# Design review: an antibody Fv against Pcal_0593

The target was the UPF0201 protein Pcal_0593 from Pyrobaculum calidifontis.

Target sequence: MRVEAVVEVRLTEDKKKVLKALENVFTPVNIREEPSDVGVVLISTCDGHKCLEKLRGAIWRQGIQDAARSVISKGVVGEDTVIFSINKQAAYVGVVSFVTEPGESPLGPITFTVKTSNVRQFIDWLAPRTYRGKVYYEAPPPD

Starting Fv, numbered sequentially along each chain: VH: QVQLVQSGAEVKKPGASVKVSCKAFGYTFTEHSLHWVRQAPGQGLEWVGWIKPKKGKTNYAQKFQGRVTMTRDTSISTAYMELSRLRSDDTAVYYCARGYLLFIFIDIWGQGTMVTVSS VL: DIQMTQSPSSVSASVGDRVTIACRASESGKIKVNWYQQRPGKAPQLLIYATYNQASGVPSRFSGSGSGTDFTLTINSLQPEDFATYYCQQINSKLSTFGGGTKLEIK

This is the structural model for those sequences.
Amino acid sequence: MRVEAVVEVRLTEDKKKVLKALENVFTPVNIREEPSDVGVVLISTCDGHKCLEKLRGAIWRQGIQDAARSVISKGVVGEDTVIFSINKQAAYVGVVSFVTEPGESPLGPITFTVKTSNVRQFIDWLAPRTYRGKVYYEAPPPD
Amino acid sequence: QVQLVQSGAEVKKPGASVKVSCKAFGYTFTEHSLHWVRQAPGQGLEWVGWIKPKKGKTNYAQKFQGRVTMTRDTSISTAYMELSRLRSDDTAVYYCARGYLLFIFIDIWGQGTMVTVSS
Amino acid sequence: DIQMTQSPSSVSASVGDRVTIACRASESGKIKVNWYQQRPGKAPQLLIYATYNQASGVPSRFSGSGSGTDFTLTINSLQPEDFATYYCQQINSKLSTFGGGTKLEIK
């Protein structure tokens, strides 16, 4: 399993706050900066699932596993790739809010791309279905 | 700053081969995918394939299987596309373009290399 | 390979108009679509990635939508600099194909 996280830092934004937003939902191993037309882009990749444990933890604490599963399942591309985005400002305060429409994140979202041989197991691990608000099956992480 | 610079225009006869180069500047060459896209005069864009420079893994469009070879030299941050058994309908501008390793999209394009195939 | 049929092949419009460009995949599947703008004599530039997301520096008047086999690019309040050719690109995990293009011309 491999993960890539991408987030913009607009010219009007504080880079330390954008970094905090990313670090609230992701555990970056390395962060690269690249210039863009509107500021800089922060790019971080990781191998394995551990970099997403904070995101998973936030989804579970908020009780939004069913909603997250719906959005993330619509982000499946081909047989081995999942793409989904969250609101950067919400992430700054430790809240996961998925972005599904243009304009929902006017300063740009945090976008995650996950490549894995078992997309279903990844989704089951990150955002399992609930029954009456409780998780009854915890899938292992896909490696 | 971030830039892809391609080799110059080429004129070839049918049956020959051409090798176009693409040198990367201003970014870590091995941390991005590189795509080749062509455009025949007055026509649309046609995806040829991609290469991942770190290990040299490639994937080609079916139309080009067996005629295209994509390679790279990471020591000079340069990618290459070789097209063999050229025919007149291979006349096009050939672009190299940078993408993300996991994202299947292209954000930086080279200036293009005109390849003309005529007898 | 999935074929992308782009329509219309050309459109005439005036500054301030709303323009919609369509792209249709030959097969239903789990695909996303990117959109590119190409001005005459220039290399293409990314506008929209993964169907919905604006690329860096792209004006808010450009939006993407769609699912299944049907995808659209919408330009609200057309500007003089928007007269160009637009291409869709399907993405899946292995291969990519472009649509035939739509030339947007001034009326």
């Amino acid at each position: 399993m491999r993960v890539e996280a991408v987030v913009e830092v607009r010219l009007t934004e504080d880079k330390k706050k954008v970094l905090k937003a990313l670090e609230n939902v992701f555990t970056p191993v390395n962060i690269r900066e690249e210039p863009s037309d509107v500021g800089v882009v922060l790019i971080s990749t990781c191998d394995g699932h551990k970099c997403l444990e904070k995101l998973r933890g936030a989804i579970w604490r908020q009780g939004i596993q069913d909603a997250a599963r719906s959005v993330i399942s619509k982000g499946v591309v081909g047989e081995d790739t999942v793409i989904f985005s969250i609101n950067k400002q919400a992430a700054y305060v430790g809240v996961v809010s998925f972005v599904t429409e243009p304009g929902e994140s006017p300063l740009g979202p945090i976008t995650f791309t996950v490549k894995t041989s078992n997309v279903r197991q990844f989704i089951d691990w990150l955002a399992p279905r609930t029954y009456r608000g409780k998780v009854y099956y915890e899938a292992p992480p896909p490696d | 700053q971030v830039q892809l610079v391609q080799s110059g225009a080429e004129v070839k006869k049918p049956g020959a081969s051409v090798k176009v180069s693409c040198k990367a500047f201003g970014y870590t060459f091995t941390e991005h995918s590189l795509h080749w896209v062509r455009q025949a005069p007055g026509q649309g864009l046609e995806w040829v394939g991609w290469i991942k420079p770190k290990k040299g893994k490639t994937n080609y469009a079916q139309k080009f299987q067996g005629r295209v070879t994509m390679t790279r030299d990471t020591s000079i941050s340069t990618a290459y596309m070789e097209l063999s058994r050229l025919r007149s309908d291979d006349t096009a501008v050939y672009y190299c373009a940078r993408g993300y390793l996991l994202f299947i999209f292209i954000d930086i394009w080279g200036q293009g290399t005109m390849v003309t195939v005529s007898s | 390979d999935i074929q992308m049929t782009q329509s219309p092949s050309s459109v005439s419009a005036s500054v301030g108009d709303r323009v919609t460009i369509a792209c249709r995949a030959s097969e239903s599947g789990k695909i996303k679509v990117n959109w590119y703008q190409q001005r005459p004599g220039k290399a293409p530039q990314l506008l929209i990635y993964a169907t919905y997301n604006q690329a860096s520096g792209v004006p808010s008047r450009f939006s993407g939508s769609g699912s299944g086999t049907d995808f659209t690019l919408t330009i609200n309040s057309l500007q003089p600099e928007d007269f160009a050719t637009y291409y869709c690109q399907q993405i899946n995990s292995k291969l990519s194909t472009f649509g035939g293009g739509t030339k947007l011309e001034i009326k």

All structures and binding effects described here were predicted by computer, and none was measured.

## The heavy-chain loops and CDR-L1

The first variant combined heavy-chain H32Y/R98N/Y100L with light-chain K30T, and its predicted affinity fell steeply. In the starting design, heavy-chain His32 hydrogen-bonded to target Arg32 and Glu34, heavy-chain Arg98 formed a salt bridge with that glutamate, and heavy-chain Tyr100 lay across target strand residues Glu4, Val6 and Ile43. Light-chain Lys30 rested against target Val76 and paired backbone to backbone with target Gly78.

The variant could not be placed reliably on the target, so its contacts were unknown. Removing a charge partner and an aromatic ring together may have cost too much, but no single change could be blamed. The starting design remained the incumbent.

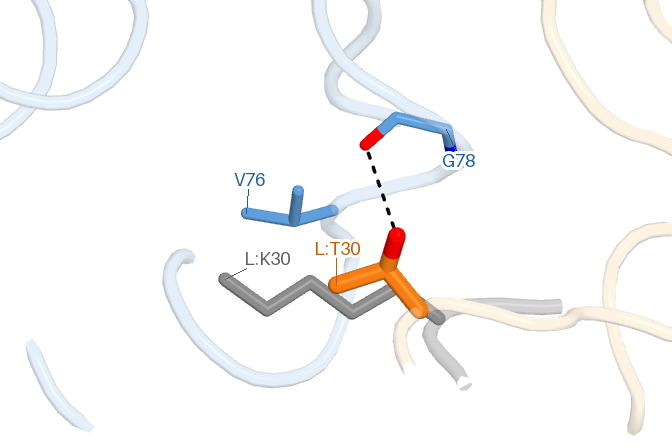
Light-chain K30T beside target Val76 and Gly78, with the old side chain in gray, the new one in orange and target residues in blue. Each close-up shows one of several predicted models, with close polar atoms joined by dashes; the discussion ignores those that don't recur across predictions.

Computationally, the binder carrying heavy-chain H32Y/Y100F/I104P and light-chain K30N bound comparably to the incumbent. In the heavy chain, Tyr32 leaned on target Glu34 without the histidine's hydrogen bonds, Phe100 retained only target Ile43, and Arg98 lost its salt bridge. On the other hand, heavy-chain Pro104 reached target Ile83, and heavy-chain Glu31 formed a salt bridge with target Arg32. Light-chain Asn30 spread along target Val76, Val77 and Gly78, adding a hydrogen bond to the glycine's backbone. Gains and losses may have cancelled, and the changes were not kept.

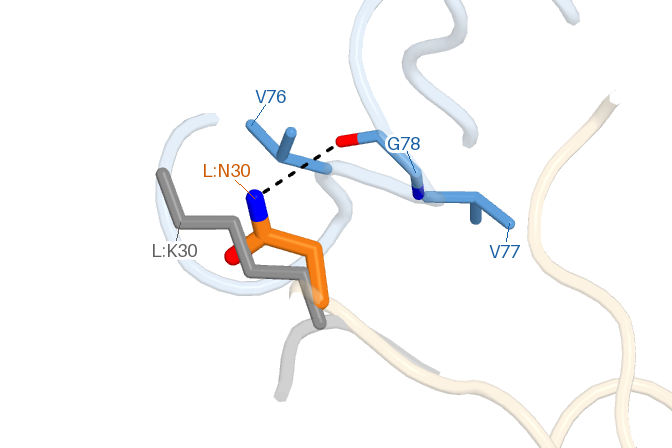
Light-chain K30N with target Val76, Val77 and Gly78.

Between the incumbent and the heavy-chain E31D variant, neither was predicted to be the better binder. Glu31 had simply rested against target Arg32, whereas the shorter aspartate added a salt bridge and a hydrogen bond from its backbone. It also brought negative charge close to target Glu34, which may have offset the attraction. The incumbent stayed.

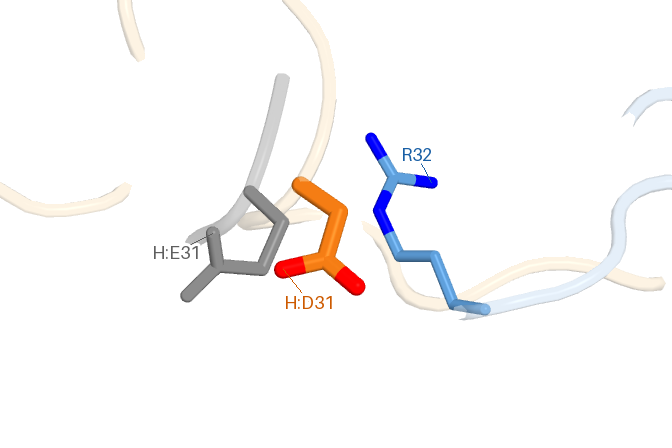
Heavy-chain E31D next to target Arg32.

## The tip of CDR-H3

Predicted affinity for the heavy-chain L102K variant dropped sharply. Leucine had nestled among target Arg2, Val3, Glu4, Thr113 and Lys115. Lysine kept the contact with Lys115 but placed its positive charge near Arg2. The binder shifted, and despite new contacts elsewhere, heavy-chain Tyr100 came away from target Val6 and Ile43. Leucine probably suited this patch because it could cover the nonpolar parts of basic side chains without repelling their charged ends. The change was discarded.

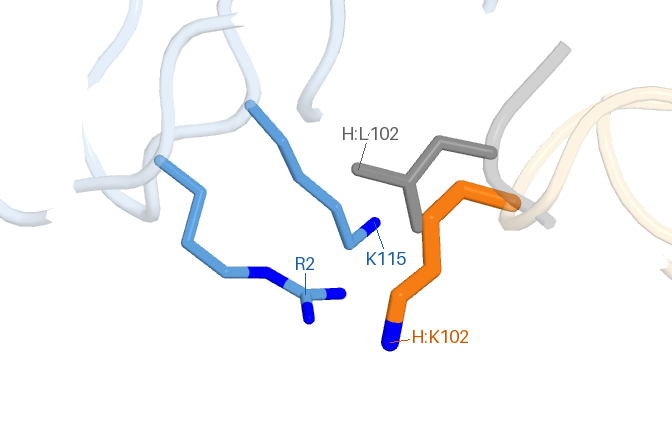
Heavy-chain L102K with target Arg2 and Lys115, the old binder superimposed on the new pose.

The binder carrying heavy-chain L101V/L102Y and light-chain Y49T/N92H was computed to bind far less favorably than the incumbent. Heavy-chain Val101 settled against target Glu4 and Thr113, where leucine had only grazed Arg2 and Glu4. Heavy-chain Tyr102 hydrogen-bonded to target Arg2 and still met Lys115, but gave up Val3, Glu4 and Thr113. The light-chain changes removed faint contacts, those of Tyr49 with target Thr111 and of Asn92 with target Val77 and Gly78. Losing heavy-chain Leu102 was again a plausible cause, though it was not isolated here. Nothing was carried forward.

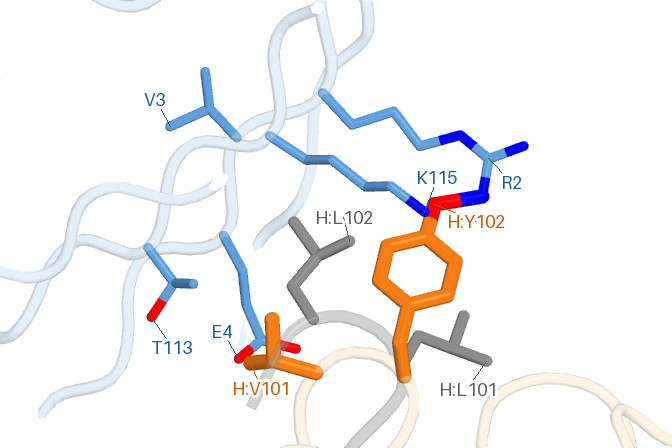
Heavy-chain L101V/L102Y among target Arg2, Val3, Glu4, Thr113 and Lys115.

## The light chain and the target loops

Of the incumbent and the light-chain N53L variant, the better predicted binder was the variant. Asn53 had only brushed target Ser85, and leucine extended this light contact to Pro109 and Thr111. Its neighbor, light-chain Tyr52, now lay against target Val99 and hydrogen-bonded to its backbone. The benefit may have been partly indirect, with a nonpolar side chain helping CDR-L2 settle against the target. This variant became the incumbent.

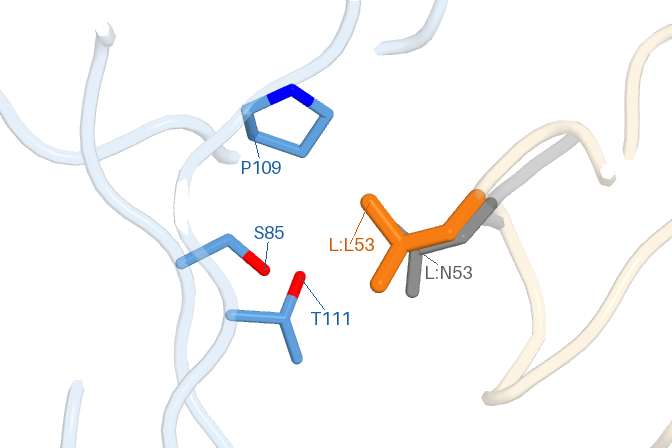
Light-chain N53L near target Ser85, Pro109 and Thr111.

With light-chain K30N added on its own, predicted affinity went up. In the incumbent, Lys30 already ran along target Val76, Val77 and Gly78 and made the backbone pairing with Gly78. Asparagine preserved all of this and added a hydrogen bond to the same glycine's backbone. A short amide can meet an exposed peptide group with less loss of flexibility than lysine, which may explain the gain. K30N was kept alongside N53L.

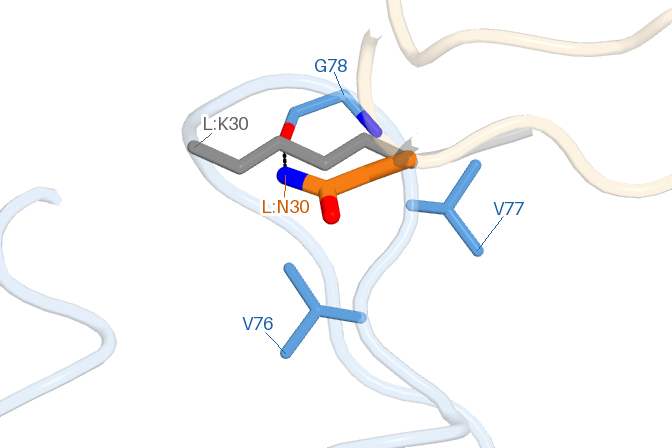
Light-chain K30N along the target loop of Val76, Val77 and Gly78.

## Around the aromatic residues of CDR-H3 and CDR-L2

In the calculations, heavy-chain H32Y/Y100F/F103Q with light-chain Y52F bound much less favorably than the incumbent. Heavy-chain Tyr32 kept a hydrogen bond to target Glu34 but lost the one to Arg32, and the salt bridge from heavy-chain Arg98 disappeared. Heavy-chain Phe100 preserved the tyrosine's contacts. Heavy-chain Phe103 had covered target Val77, Ile83 and Thr113, while glutamine reached only Thr113. Light-chain Phe52 traded the hydrogen bond to target Val99 for broader contact from Val99 through Pro102. The damage could not be assigned to any one change, and the set was dropped.

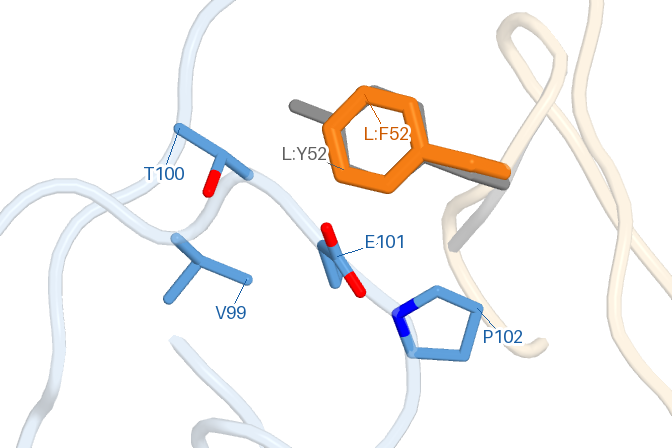
Light-chain Y52F with target Val99, Thr100, Glu101 and Pro102.

When heavy-chain E31D/K54E/F103Q with light-chain Y52F was set against the incumbent, the incumbent was the better predicted binder and was retained. In the heavy chain, Asp31 only skimmed target Arg2 and Arg32, and position 54 made no lasting contact with either charge. Heavy-chain Gln103 lost the phenylalanine's contacts and scarcely reached target Lys115, while heavy-chain His32 lost its hydrogen bond to target Glu34. Light-chain Phe52 again followed the target loop. This variant shared F103Q and Y52F with the previous one, and the thinner contacts made glutamine the likelier suspect.

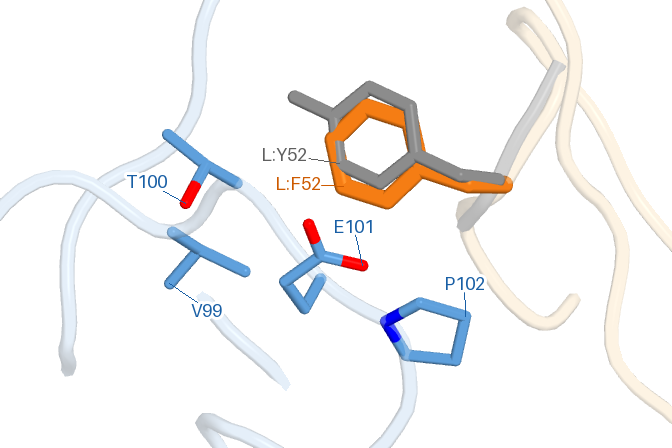
Light-chain Y52F beside the target loop from Val99 to Pro102.

Predicted affinity for the heavy-chain F103E variant stayed about the same. Glutamate lost target Val77 and sat near the like-charged Glu4, but it retained Ile83 and Thr113 and hydrogen-bonded to the threonine. Elsewhere, light-chain Lys94 gained a salt bridge with target Glu79. The ring therefore seemed replaceable, so its loss alone was a weak explanation for the glutamine variants. The incumbent kept Phe103.

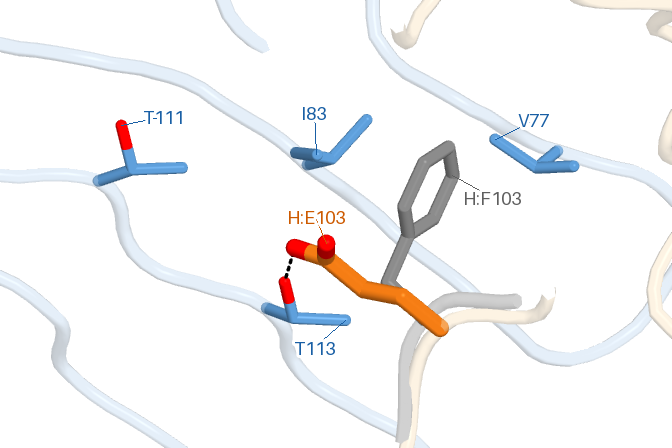
Heavy-chain F103E among target Val77, Ile83, Thr111 and Thr113.

The binder carrying heavy-chain Y100W was modelled to bind about as well as the incumbent. Tryptophan covered target Glu4, Val6 and Ile43 just as tyrosine had, while heavy-chain Phe103 slipped off target Thr113. The surface apparently had room for a larger ring but offered little in return, and the change was not adopted.

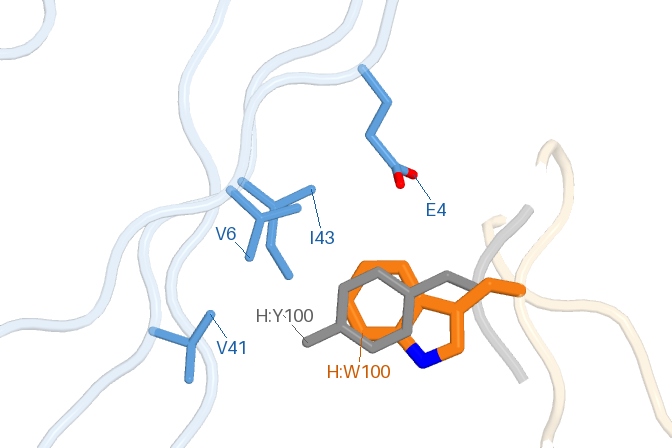
Heavy-chain Y100W with target Glu4, Val6, Val41 and Ile43.

Of the incumbent and a variant with heavy-chain E31D/Y100F and light-chain T51D/Y52F, the variant was predicted to bind better. Light-chain Tyr52 had touched target Thr100 and hydrogen-bonded to the Val99 backbone, whereas phenylalanine lay along Val99, Thr100, Glu101 and Pro102. Light-chain position 51 had no stable contact before or after. In the heavy chain, Asp31 only grazed target Arg32, Phe100 kept target Val6 and Ile43 but not Glu4, and Ile104 gained target Ile83.

Broader coverage of the loop was a plausible source of the gain. However, Phe52 had made the same contacts in both glutamine variants, so it could not take sole credit. The whole set entered the incumbent.

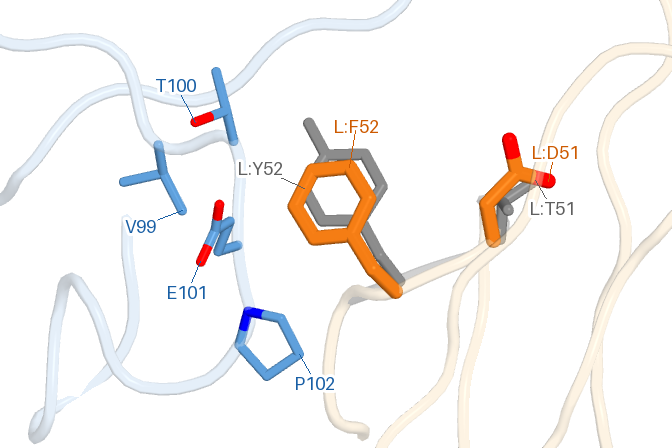
Light-chain T51D/Y52F with target Val99, Thr100, Glu101 and Pro102.

## CDR-H1 at target Arg32 and Glu34

Predicted affinity for the heavy-chain D31G variant was essentially unchanged. The aspartate had made only slight contact with target Arg32, and glycine hydrogen-bonded to it through the backbone. Heavy-chain Tyr27 and Thr28 picked up contacts with target Glu34, while heavy-chain Ile104 lost target Ile83. The acidic side chain appeared to contribute little, and the incumbent stood.

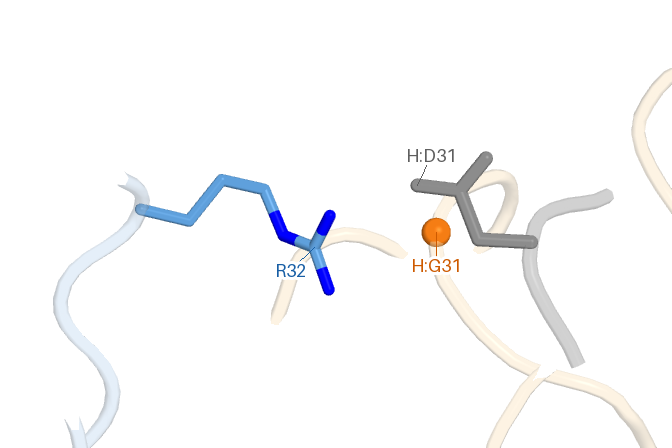
Heavy-chain D31G beside target Arg32.

Computationally, the heavy-chain H32Y variant bound on a par with the incumbent. Histidine had rested against target Arg32 and hydrogen-bonded to it. Tyrosine spanned target Arg32 and Glu34 and bonded to the glutamate instead, while heavy-chain Phe100 and Ile104 lost target Ile43 and Ile83, respectively. This looked like an even exchange, and His32 was retained.

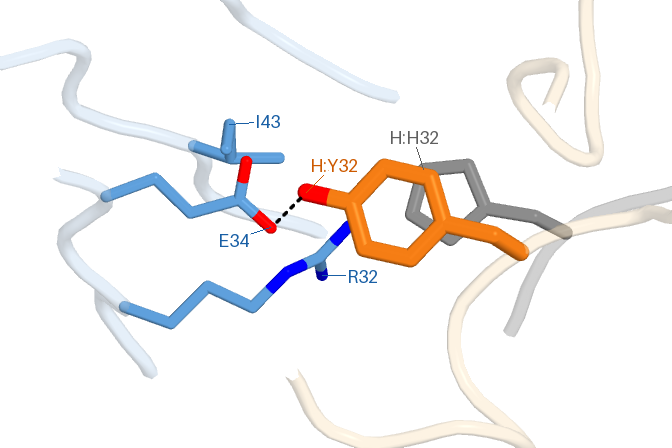
Heavy-chain H32Y with target Arg32, Glu34 and Ile43.

## The interface as a whole

The best design carried heavy-chain E31D/Y100F and light-chain K30N/T51D/Y52F/N53L. It was predicted to bind far better than the starting Fv, and its interface was modelled with confidence.

Best design: VH: QVQLVQSGAEVKKPGASVKVSCKAFGYTFTDHSLHWVRQAPGQGLEWVGWIKPKKGKTNYAQKFQGRVTMTRDTSISTAYMELSRLRSDDTAVYYCARGFLLFIFIDIWGQGTMVTVSS VL: DIQMTQSPSSVSASVGDRVTIACRASESGNIKVNWYQQRPGKAPQLLIYADFLQASGVPSRFSGSGSGTDFTLTINSLQPEDFATYYCQQINSKLSTFGGGTKLEIK

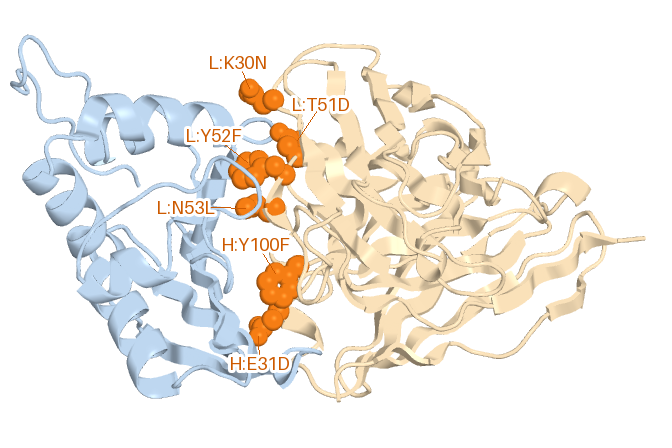
The whole final complex, with the target in pale blue, the binder in pale orange and side chains that differ from the start as orange spheres.

On the light chain, the predictions most clearly favored a short amide at position 30, facing the target Gly78 backbone, and leucine at 53, since each helped as a single change. Phenylalanine at 52 suited the target loop from Val99 to Pro102, though only combined changes supported it. Light-chain Lys32 and Ile91 met target Val77, light-chain Tyr49 and Ala50 covered target Ile83, and light-chain Ser56 hydrogen-bonded to target Glu8.

On the heavy chain, the predictions favored a largely nonpolar CDR-H3 against the target strands: an aromatic ring at 100, leucines at 101 and 102, and isoleucine at 104. They tolerated glycine at 31, tyrosine at 32, tryptophan at 100 and glutamate at 103, where new hydrogen bonds or extra bulk brought no net gain.

The predictions argued most directly against lysine at heavy-chain 102, beside target Arg2 and Lys115. Less certainly, because these came only in combinations, they disfavored heavy-chain tyrosine at 102, glutamine at 103, and replacing both the ring at 100 and Arg98, the salt-bridge partner of target Glu34.